The target is a histidine kinase from Pseudomonadota.

Target sequence: MRSAPPQILYIEDNPVNQLVVEELVAQRPHLQLSCSPDGASGLEAARRQHPQLILLDMQLPDMDGYEVMRLLQADALTAGIPCIALSANAMPEDIRRALAAGFAAYWTKPIDFKAFLAGLDERFPADA

Starting nanobody, numbered sequentially along the chain: QVQLQESGGGLVQAGGSLRLSCAASGSTSLIYLTGWYRQAPGKEREFVAAILNSGRTKYRDSVKGRFTISRDNAKNTVYLQMNSLKPEDTAVYYCAALLLIDSRNHEYWGQGTQVTVSS

Computed backbone of the complex, before any changes:
């Protein structure tokens, strides 16, 4: 009996970025993706869905990604979910700050399709 | 390089319809996403609709059910069918294309076409 497919939650307000990531994840049929358009809806979706990974855009319309991370960590239902920061900011200090705040990784935008899929494959290999 | 030319804008009464076209030329085989954006005077440009080469689409909530994006690959043209137009749809409409070159996004824009919806 196969276990349930890993669920990824993408918190992103830009509809084009949502569409691109939806298409990329669709290339991995063993993975499932849902999108939330803001921090508040993303936090609620994380509580309800219990995803195995959160991809978090650091620039959201209602709160910054650090506030989302803090709220995820403060809630026992979501505190253990690994969270990857996505940001157009690529300065070393931005990366260091995100990792120090507890993000599992920091991925830069615009999304590098090959690197994105490789990062998912590393975390969720398709092997039997 | 890609060049995009919008057409089909104009003046229309509320409740009417228009069909915008975005004709692409140049390295069109590299385009993976084509989208429509709009900008009203004094406002920021906003997303309207997009279509991937796979046919997957996404719409701004306020136009969902009224606007339809589609693609004719033979003509390298993407269309935006706009029905039940409202005065708040008045804007310059821009076509944009995303190309993937060496796993990197490249973005090209058209010059825009005016849509005016009178009450």
């Amino acid at each position: 009996m196969r276990s349930a497919p890993p669920q990824i939650l993408y918190i992103e307000d830009n509809p084009v970025n949502q569409l691109v990531v939806e298409e990329l994840v669709a290339q991995r049929p063993h993975l499932q993706l849902s999108c939330s358009p803001d921090g508040a809806s993303g936090l609620e979706a994380a509580r309800r869905q219990h995803p195995q990974l959160i991809l978090l855009d650091m620039q959201l319309p209602d709160m910054d990604g650090y506030e989302v991370m803090r709220l995820l960590q403060a809630d026992a239902l979501t505190a253990g979910i690994p969270c990857i920061a996505l940001s157009a900011n690529a300065m070393p200090e931005d990366i260091r700050r995100a990792l120090a705040a507890g993000f599992a990784a920091y991925w830069t935008k615009p999304i590098d399709f090959k690197a994105f899929l490789a990062g998912l494959d590393e975390r969720f290999p398709a092997d039997a | 390089q890609v060049q995009l030319q919008e057409s089909g804008g104009g003046l229309v009464q509320a409740g009417g319809s228009l069909r915008l076209s975005c004709a692409a030329s140049g390295s069109t085989s590299l385009i993976y996403l084509t989208g429509w954006y709009r900008q009203a005077p004094g406002k920021e440009r906003e997303f309207v609709a997009a279509i991937l080469n796979s046919g997957r689409t996404k719409y701004r909530d306020s136009v969902k059910g009224r606007f339809t994006i589609s693609r004719d690959n033979a003509k390298n043209t993407v269309y935006l069918q706009m029905n039940s137009l409202k005065p708040e749809d008045t804007a310059v409409y821009y076509c944009a294309a995303l190309l993937l070159i060496d796993s990197r996004n490249h973005e090209y824009w058209g010059q825009g076409t005016q849509v005016t919806v009178s009450s």

All structures and effects described here come from comparing computer predictions of the complex, and none is measured.

The first variant carries p.Ser103Asn in the binder's CDR3, and predicted binding is essentially unchanged. Serine only grazes the target from Ile111 to Lys114, whereas asparagine forms a hydrogen bond to target Asp112. The new bond may merely replace bonds that both groups would make with water. The starting design remains the current lead.

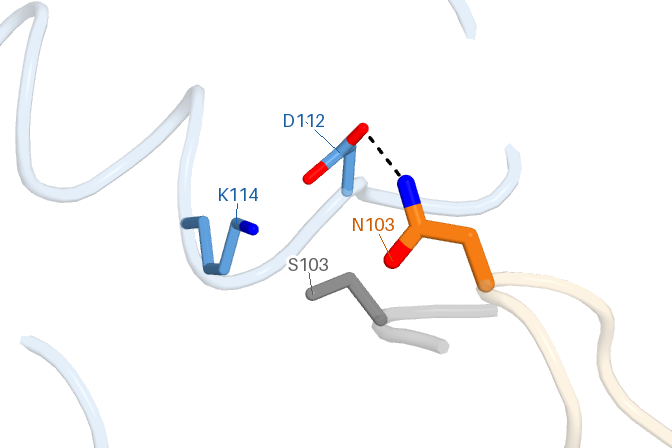
The p.Ser103Asn site, with the old side chain in gray, the new one in orange, and target Asp112 and Lys114 in blue. Throughout, dashed lines are the polar contacts of just the one model drawn; only those that persist from model to model count as bonds in the text.

In CDR2, p.Lys58Arg makes no appreciable difference to predicted binding and is not retained. Arginine preserves lysine's salt bridge with target Glu22, its hydrogen bond to Gln18 and its packing against Pro15 and Leu19, giving up only the packing against Gln18. Either long, positive side chain appears to serve.

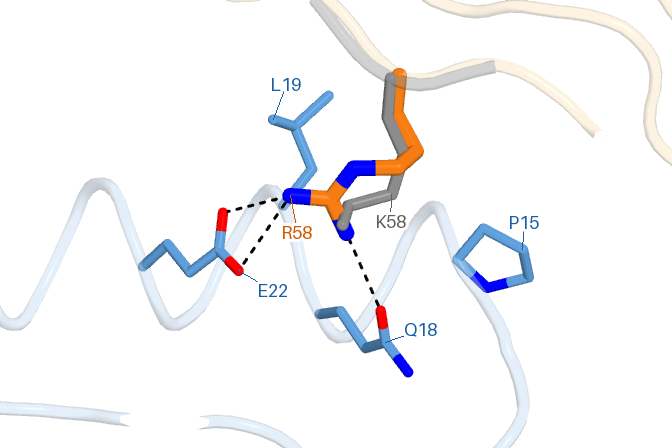
Substitution p.Lys58Arg beside target Pro15, Gln18, Leu19 and Glu22.

Also in CDR2, p.Arg56Ile is predicted to destabilize the complex severely. Arginine lies against target Leu19 and forms a salt bridge with Glu23; with isoleucine, the binder cannot be placed reliably. A short, uncharged side chain cannot pair with glutamate, which probably accounts for the loss. Arg56 stays.

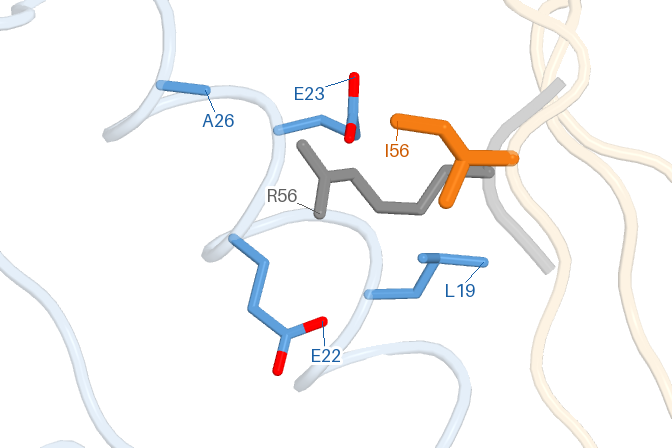
Substitution p.Arg56Ile with target Leu19, Glu22, Glu23 and Ala26.

The next variant combines p.Tyr32Arg in CDR1, p.Lys58Arg in CDR2 and p.Leu98Gly in CDR3, and predicted binding is stronger. Arg58 again keeps the polar bonds to target Gln18 and Glu22. Tyr32 rests against target Phe113 and Leu98 brushes target Val16, but neither replacement makes a lasting contact, and binder Leu33 also leaves Val16.

The gains lie along CDR3: Leu100 meets target Val20, Ile101 forms a main-chain hydrogen bond with target Phe113, and Asp102 settles against target Pro110. A flexible glycine or the removal of the tyrosine ring may let the loop rearrange, but their contributions cannot be separated. This variant, with all three substitutions, becomes the current lead.

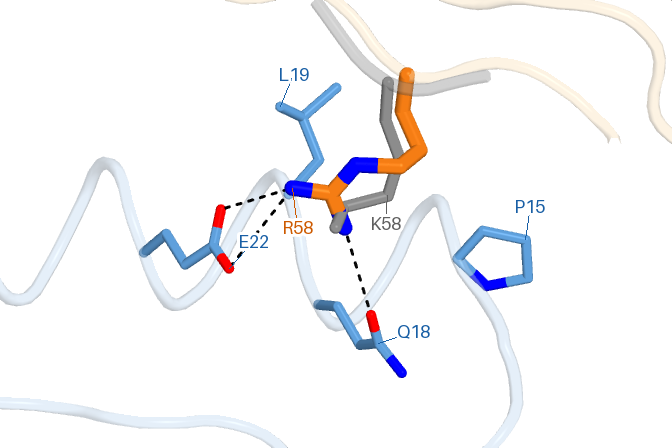
The p.Lys58Arg site in the combined variant, with target Pro15, Gln18, Leu19 and Glu22.

On this background, p.Asn105Leu in CDR3 is predicted to stabilize the complex. Asparagine touches target Val16 and hydrogen-bonds to Asn17, whereas leucine lies against target Val20 and Phe113, a nonpolar surface that plausibly suits it better. The loop also trades its recently acquired contacts for others. Binder Ser103 now makes the main-chain bond with Phe113, and binder Arg104 rests on target Asp112 while hydrogen-bonding to the backbone of Pro110. Leu105 joins the current lead.

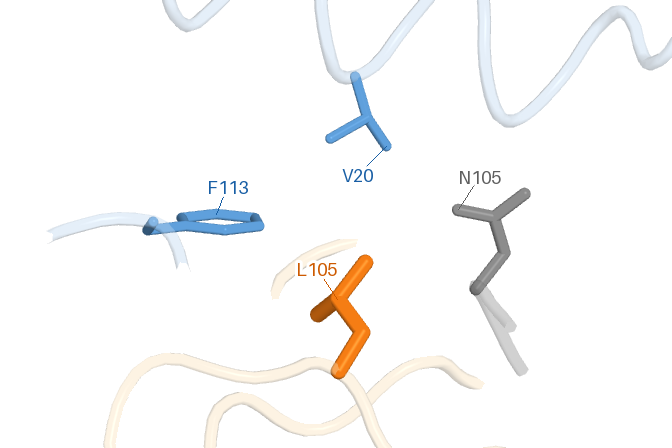
Substitution p.Asn105Leu near target Val20 and Phe113, with the earlier binder superimposed on the new pose.

With p.Arg56Tyr and p.Arg58Val in CDR2 and p.Ser103Tyr in CDR3, predicted binding is much weaker, and the variant is discarded. No dependable binding geometry emerges. Removing both arginines eliminates the salt-bridge partners of target Glu22 and Glu23, a likely cause, although this variant alone cannot distinguish that from replacing the serine beside target Asp112, Phe113 and Lys114.

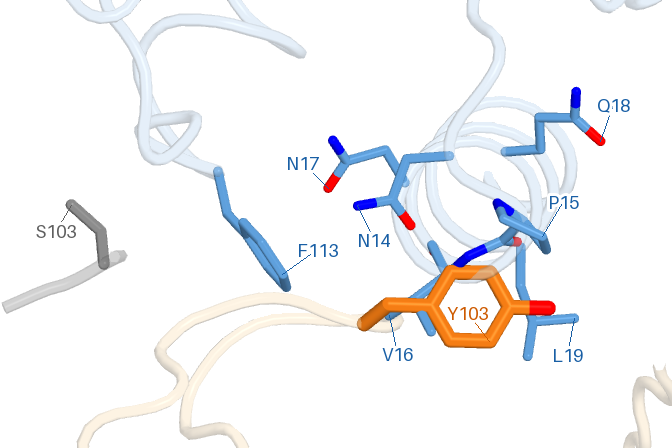
The p.Ser103Tyr site, with the variant superimposed on the earlier pose, showing target Asn14 through Leu19 and Phe113.

The CDR2 substitution p.Ser54Asp greatly weakens predicted binding. The serine hydroxyl hydrogen-bonds to target Glu23, while aspartate finds no stable partner. A charged carboxylate cannot donate that bond and probably repels the glutamate. Some added packing of binder Arg56 against Glu23 does not compensate, and Ser54 is kept.

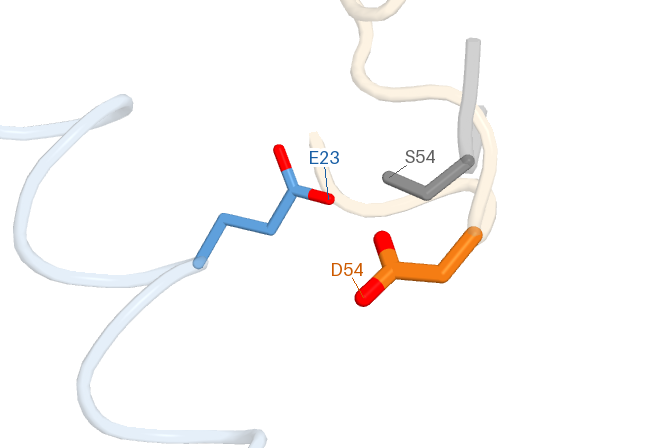
Substitution p.Ser54Asp next to target Glu23.

Together, p.Leu33Tyr in CDR1 and p.Leu100Phe and p.Leu105Ile in CDR3 are predicted to destabilize the complex. Tyr33 covers target Val16 and Val20, where leucine only skims Val16, and binder Arg56 adds packing against target Glu23. Phe100 and Ile105 both maintain contact with target Phe113, but position 105 loses Val20. Isoleucine, which branches nearer the backbone, may fit less well, though no single substitution can be blamed. None is adopted.

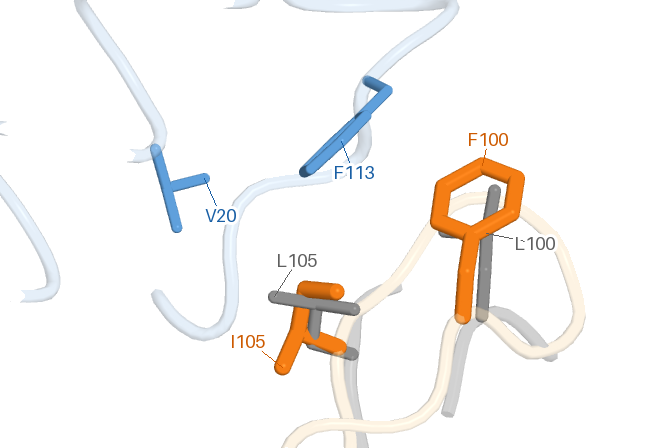
Substitutions p.Leu105Ile and p.Leu100Phe with target Val20 and Phe113.

Introducing p.Gly98Phe into CDR3 leaves predicted binding about the same. Unlike glycine, phenylalanine reaches target Val16, and binder Leu33 regains its contact there. Extra packing thus brings no evident benefit, and glycine's flexibility seems unnecessary in this background. The current lead keeps Gly98.

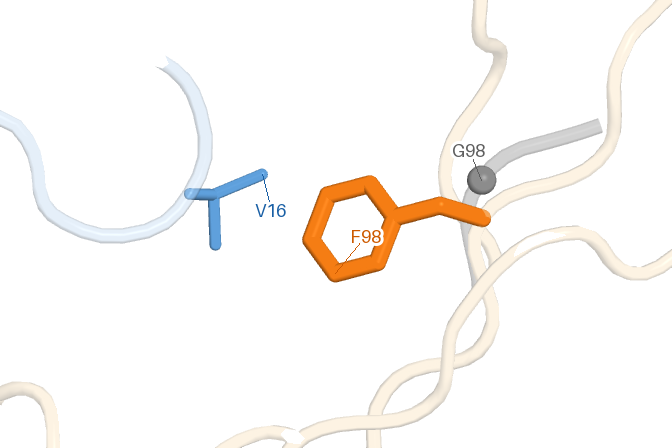
Substitution p.Gly98Phe beside target Val16.

A variant bearing p.Leu52Phe in CDR2 with p.Arg104Met and p.Leu105Ile in CDR3 has far weaker predicted binding and is set aside. In the current lead, Leu52 lies against target Leu19 and Glu23, Arg104 forms a salt bridge with target Asp112, and Leu105 spans target Val20 and Phe113. The variant's placement is too uncertain to read contacts from. Crowding at 52, lost charge at 104 and altered shape at 105 could each contribute.

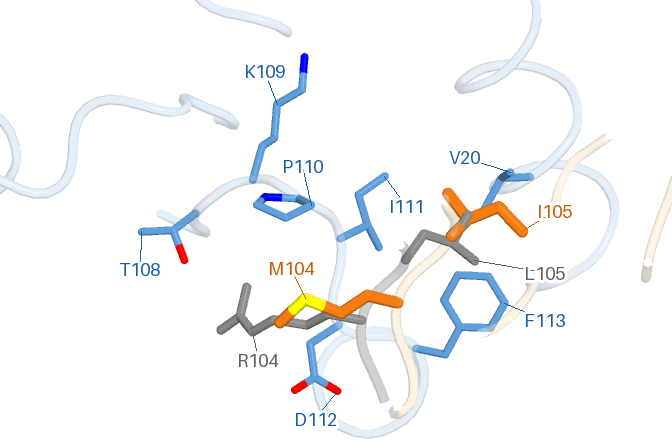
Substitutions p.Arg104Met and p.Leu105Ile with target Val20 and Thr108 through Phe113.

On its own, p.Leu100Phe in CDR3 is predicted to destabilize the complex markedly. Leucine sits against target Phe113, but phenylalanine here holds no consistent contact. Binder Leu105 also loses Phe113, and binder Arg104 loses its bond to the backbone of target Pro110, suggesting that the ring disturbs the loop. Phe100 does reach Phe113 when accompanied by Tyr33 and Ile105, so its fit seems to depend on its neighbors. Leu100 is retained.

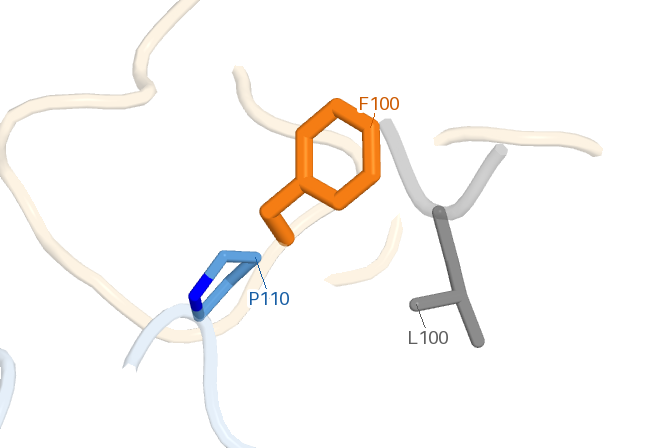
Substitution p.Leu100Phe and target Pro110, with the earlier binder superimposed on the new pose.

Predicted binding is much weaker with p.Arg58Ile in CDR2. Isoleucine makes nonpolar contact with target Pro15 and Leu19, but the hydrogen bond to Gln18 and the salt bridge with Glu22 disappear, and the binder shifts on the target. Since lysine and arginine perform alike here, the requirement is probably a positive group with enough reach. Arg58 remains.

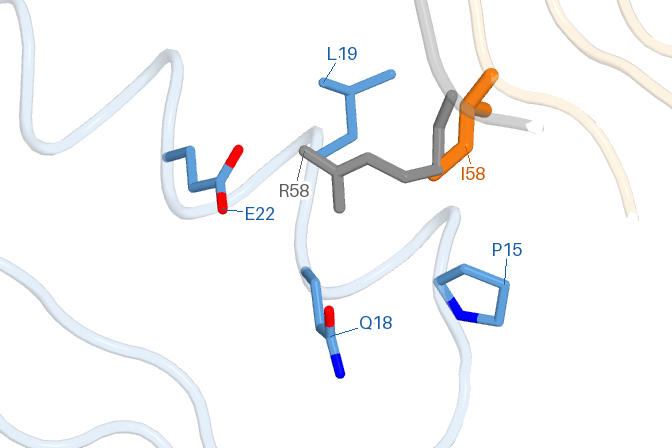
Substitution p.Arg58Ile with target Pro15, Gln18, Leu19 and Glu22.

Combining p.Arg56Gln in CDR2 with p.Leu100Ile and p.Ser103Arg in CDR3 sharply weakens predicted binding, so the current lead stands. The model finds no convincing arrangement of the two proteins. Neutral glutamine cannot reproduce the salt bridge with target Glu23, in keeping with the other variants that lack Arg56, but the two changes beside target Phe113 may also matter.

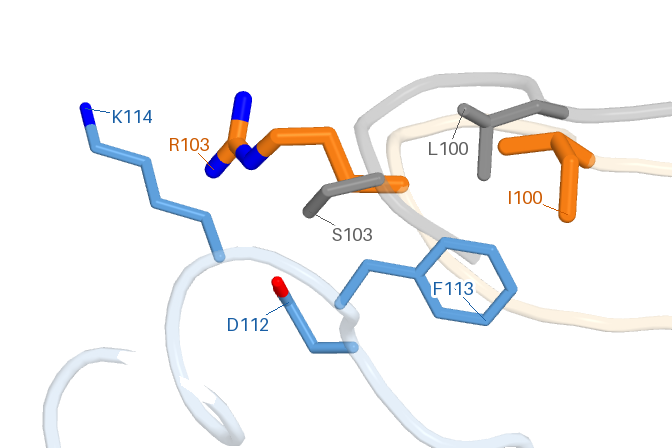
Substitutions p.Ser103Arg and p.Leu100Ile near target Asp112, Phe113 and Lys114.

Taken alone, p.Ser103Tyr in CDR3 has little effect on predicted binding and is not carried forward. Tyrosine loses serine's hydrogen bond to target Asp112 but preserves the main-chain bond with Phe113 and the packing against Lys114. Backbone bonding can survive a change of side chain, which may explain the tolerance. The result also points to the lost arginines as the likelier problem in the earlier variant containing Tyr103.

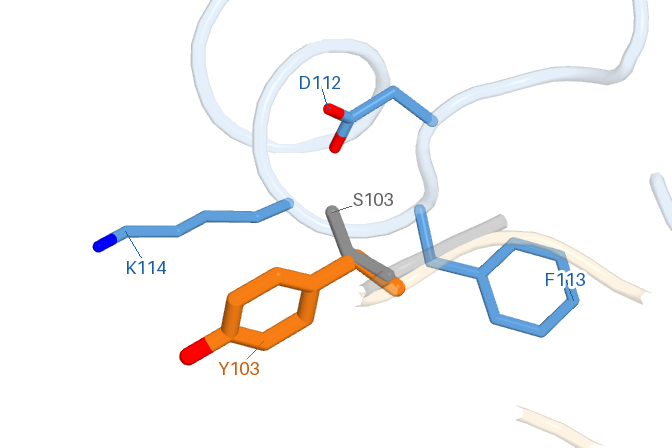
Substitution p.Ser103Tyr with target Asp112, Phe113 and Lys114.

When p.Ser103Asn is made in the current lead, the predicted stability of the complex hardly moves. Asparagine keeps the same contacts with target Phe113 and Lys114, while target Asp112 loses both its hydrogen bond from this position and its salt bridge with binder Arg104. Those polar links therefore seem to contribute little. Ser103 stays.

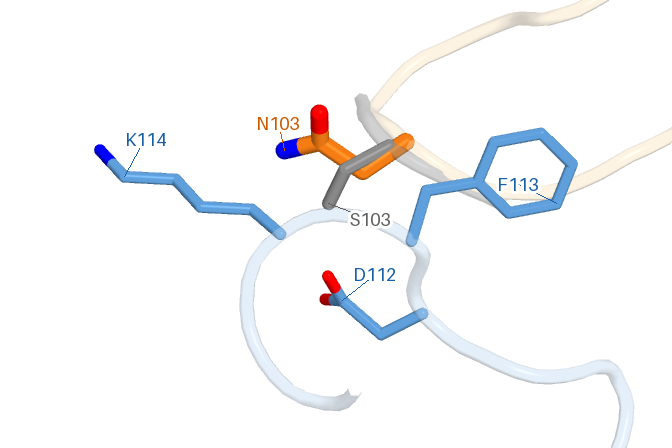
Substitution p.Ser103Asn with target Asp112, Phe113 and Lys114.

The combination of p.Ser54Val in CDR2 with p.Leu100Val and p.Arg104Lys in CDR3 is predicted to destabilize the complex greatly and is rejected. Val100 still meets target Phe113, and Lys104 touches target Asp112, though without arginine's salt bridge or its bond to target Pro110. Val54 has no hydroxyl to offer target Glu23, which also loses its salt bridge with binder Arg56. Leaving that glutamate without these partners is a plausible cause, although it is not isolated here.

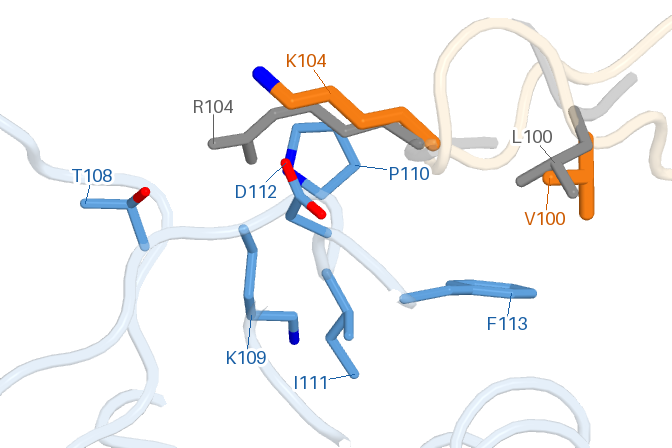
Substitutions p.Arg104Lys and p.Leu100Val beside target Thr108 through Phe113.

With p.Leu52Ala in CDR2, predicted binding is stronger. Leucine contacts target Leu19 and Glu23, whereas alanine touches only Glu23, and binder Leu33 now reaches target Val20. The smaller side chain may let the nanobody settle more closely against the target helix, so that a local loss permits a gain nearby. This variant becomes the current lead.

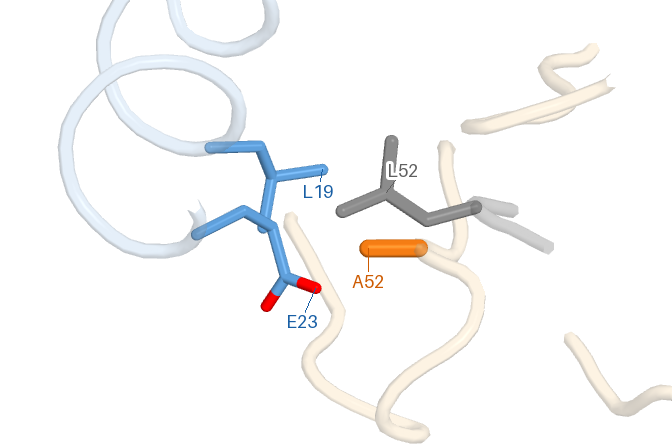
Substitution p.Leu52Ala with target Leu19 and Glu23.

That lead is the best design overall, carrying p.Tyr32Arg, p.Leu52Ala, p.Lys58Arg, p.Leu98Gly and p.Asn105Leu. Its predicted binding is far stronger than that of the starting nanobody, and its interface is modelled with confidence.

Final sequence: QVQLQESGGGLVQAGGSLRLSCAASGSTSLIRLTGWYRQAPGKEREFVAAIANSGRTRYRDSVKGRFTISRDNAKNTVYLQMNSLKPEDTAVYYCAAGLLIDSRLHEYWGQGTQVTVSS

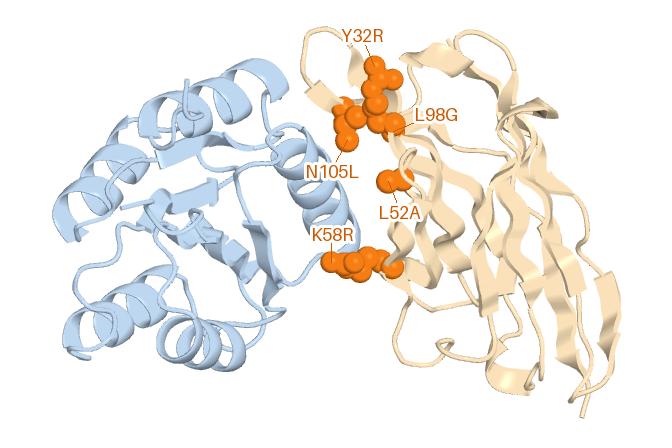
The whole final complex, with the target in pale blue, the binder in pale orange, and side chains that differ from the start as orange spheres.

The predictions favor a binder whose CDR2 complements the acidic side of the target helix: a hydrogen-bond donor such as serine at 54 and arginine at 56 for target Glu23, and arginine or lysine at 58 for target Gln18 and Glu22. Alongside them, a small alanine is preferred to leucine at 52. Nonpolar side chains cover the adjoining surface, with binder Leu100 and Leu105 on target Phe113, binder Leu105 and Leu33 on target Val20, and the unvaried framework Phe47 on target Pro15 and Val16.

Binder position 103 bonds through its backbone and accepts serine, asparagine or tyrosine, while 98 accepts glycine or phenylalanine. Binder Arg104 lies against target Asp112, though its salt bridge appears dispensable. The predictions disfavor removing the positive charge at 56 or 58, placing an acid at 54, or enlarging Leu100 to phenylalanine, and they do not reward every added contact.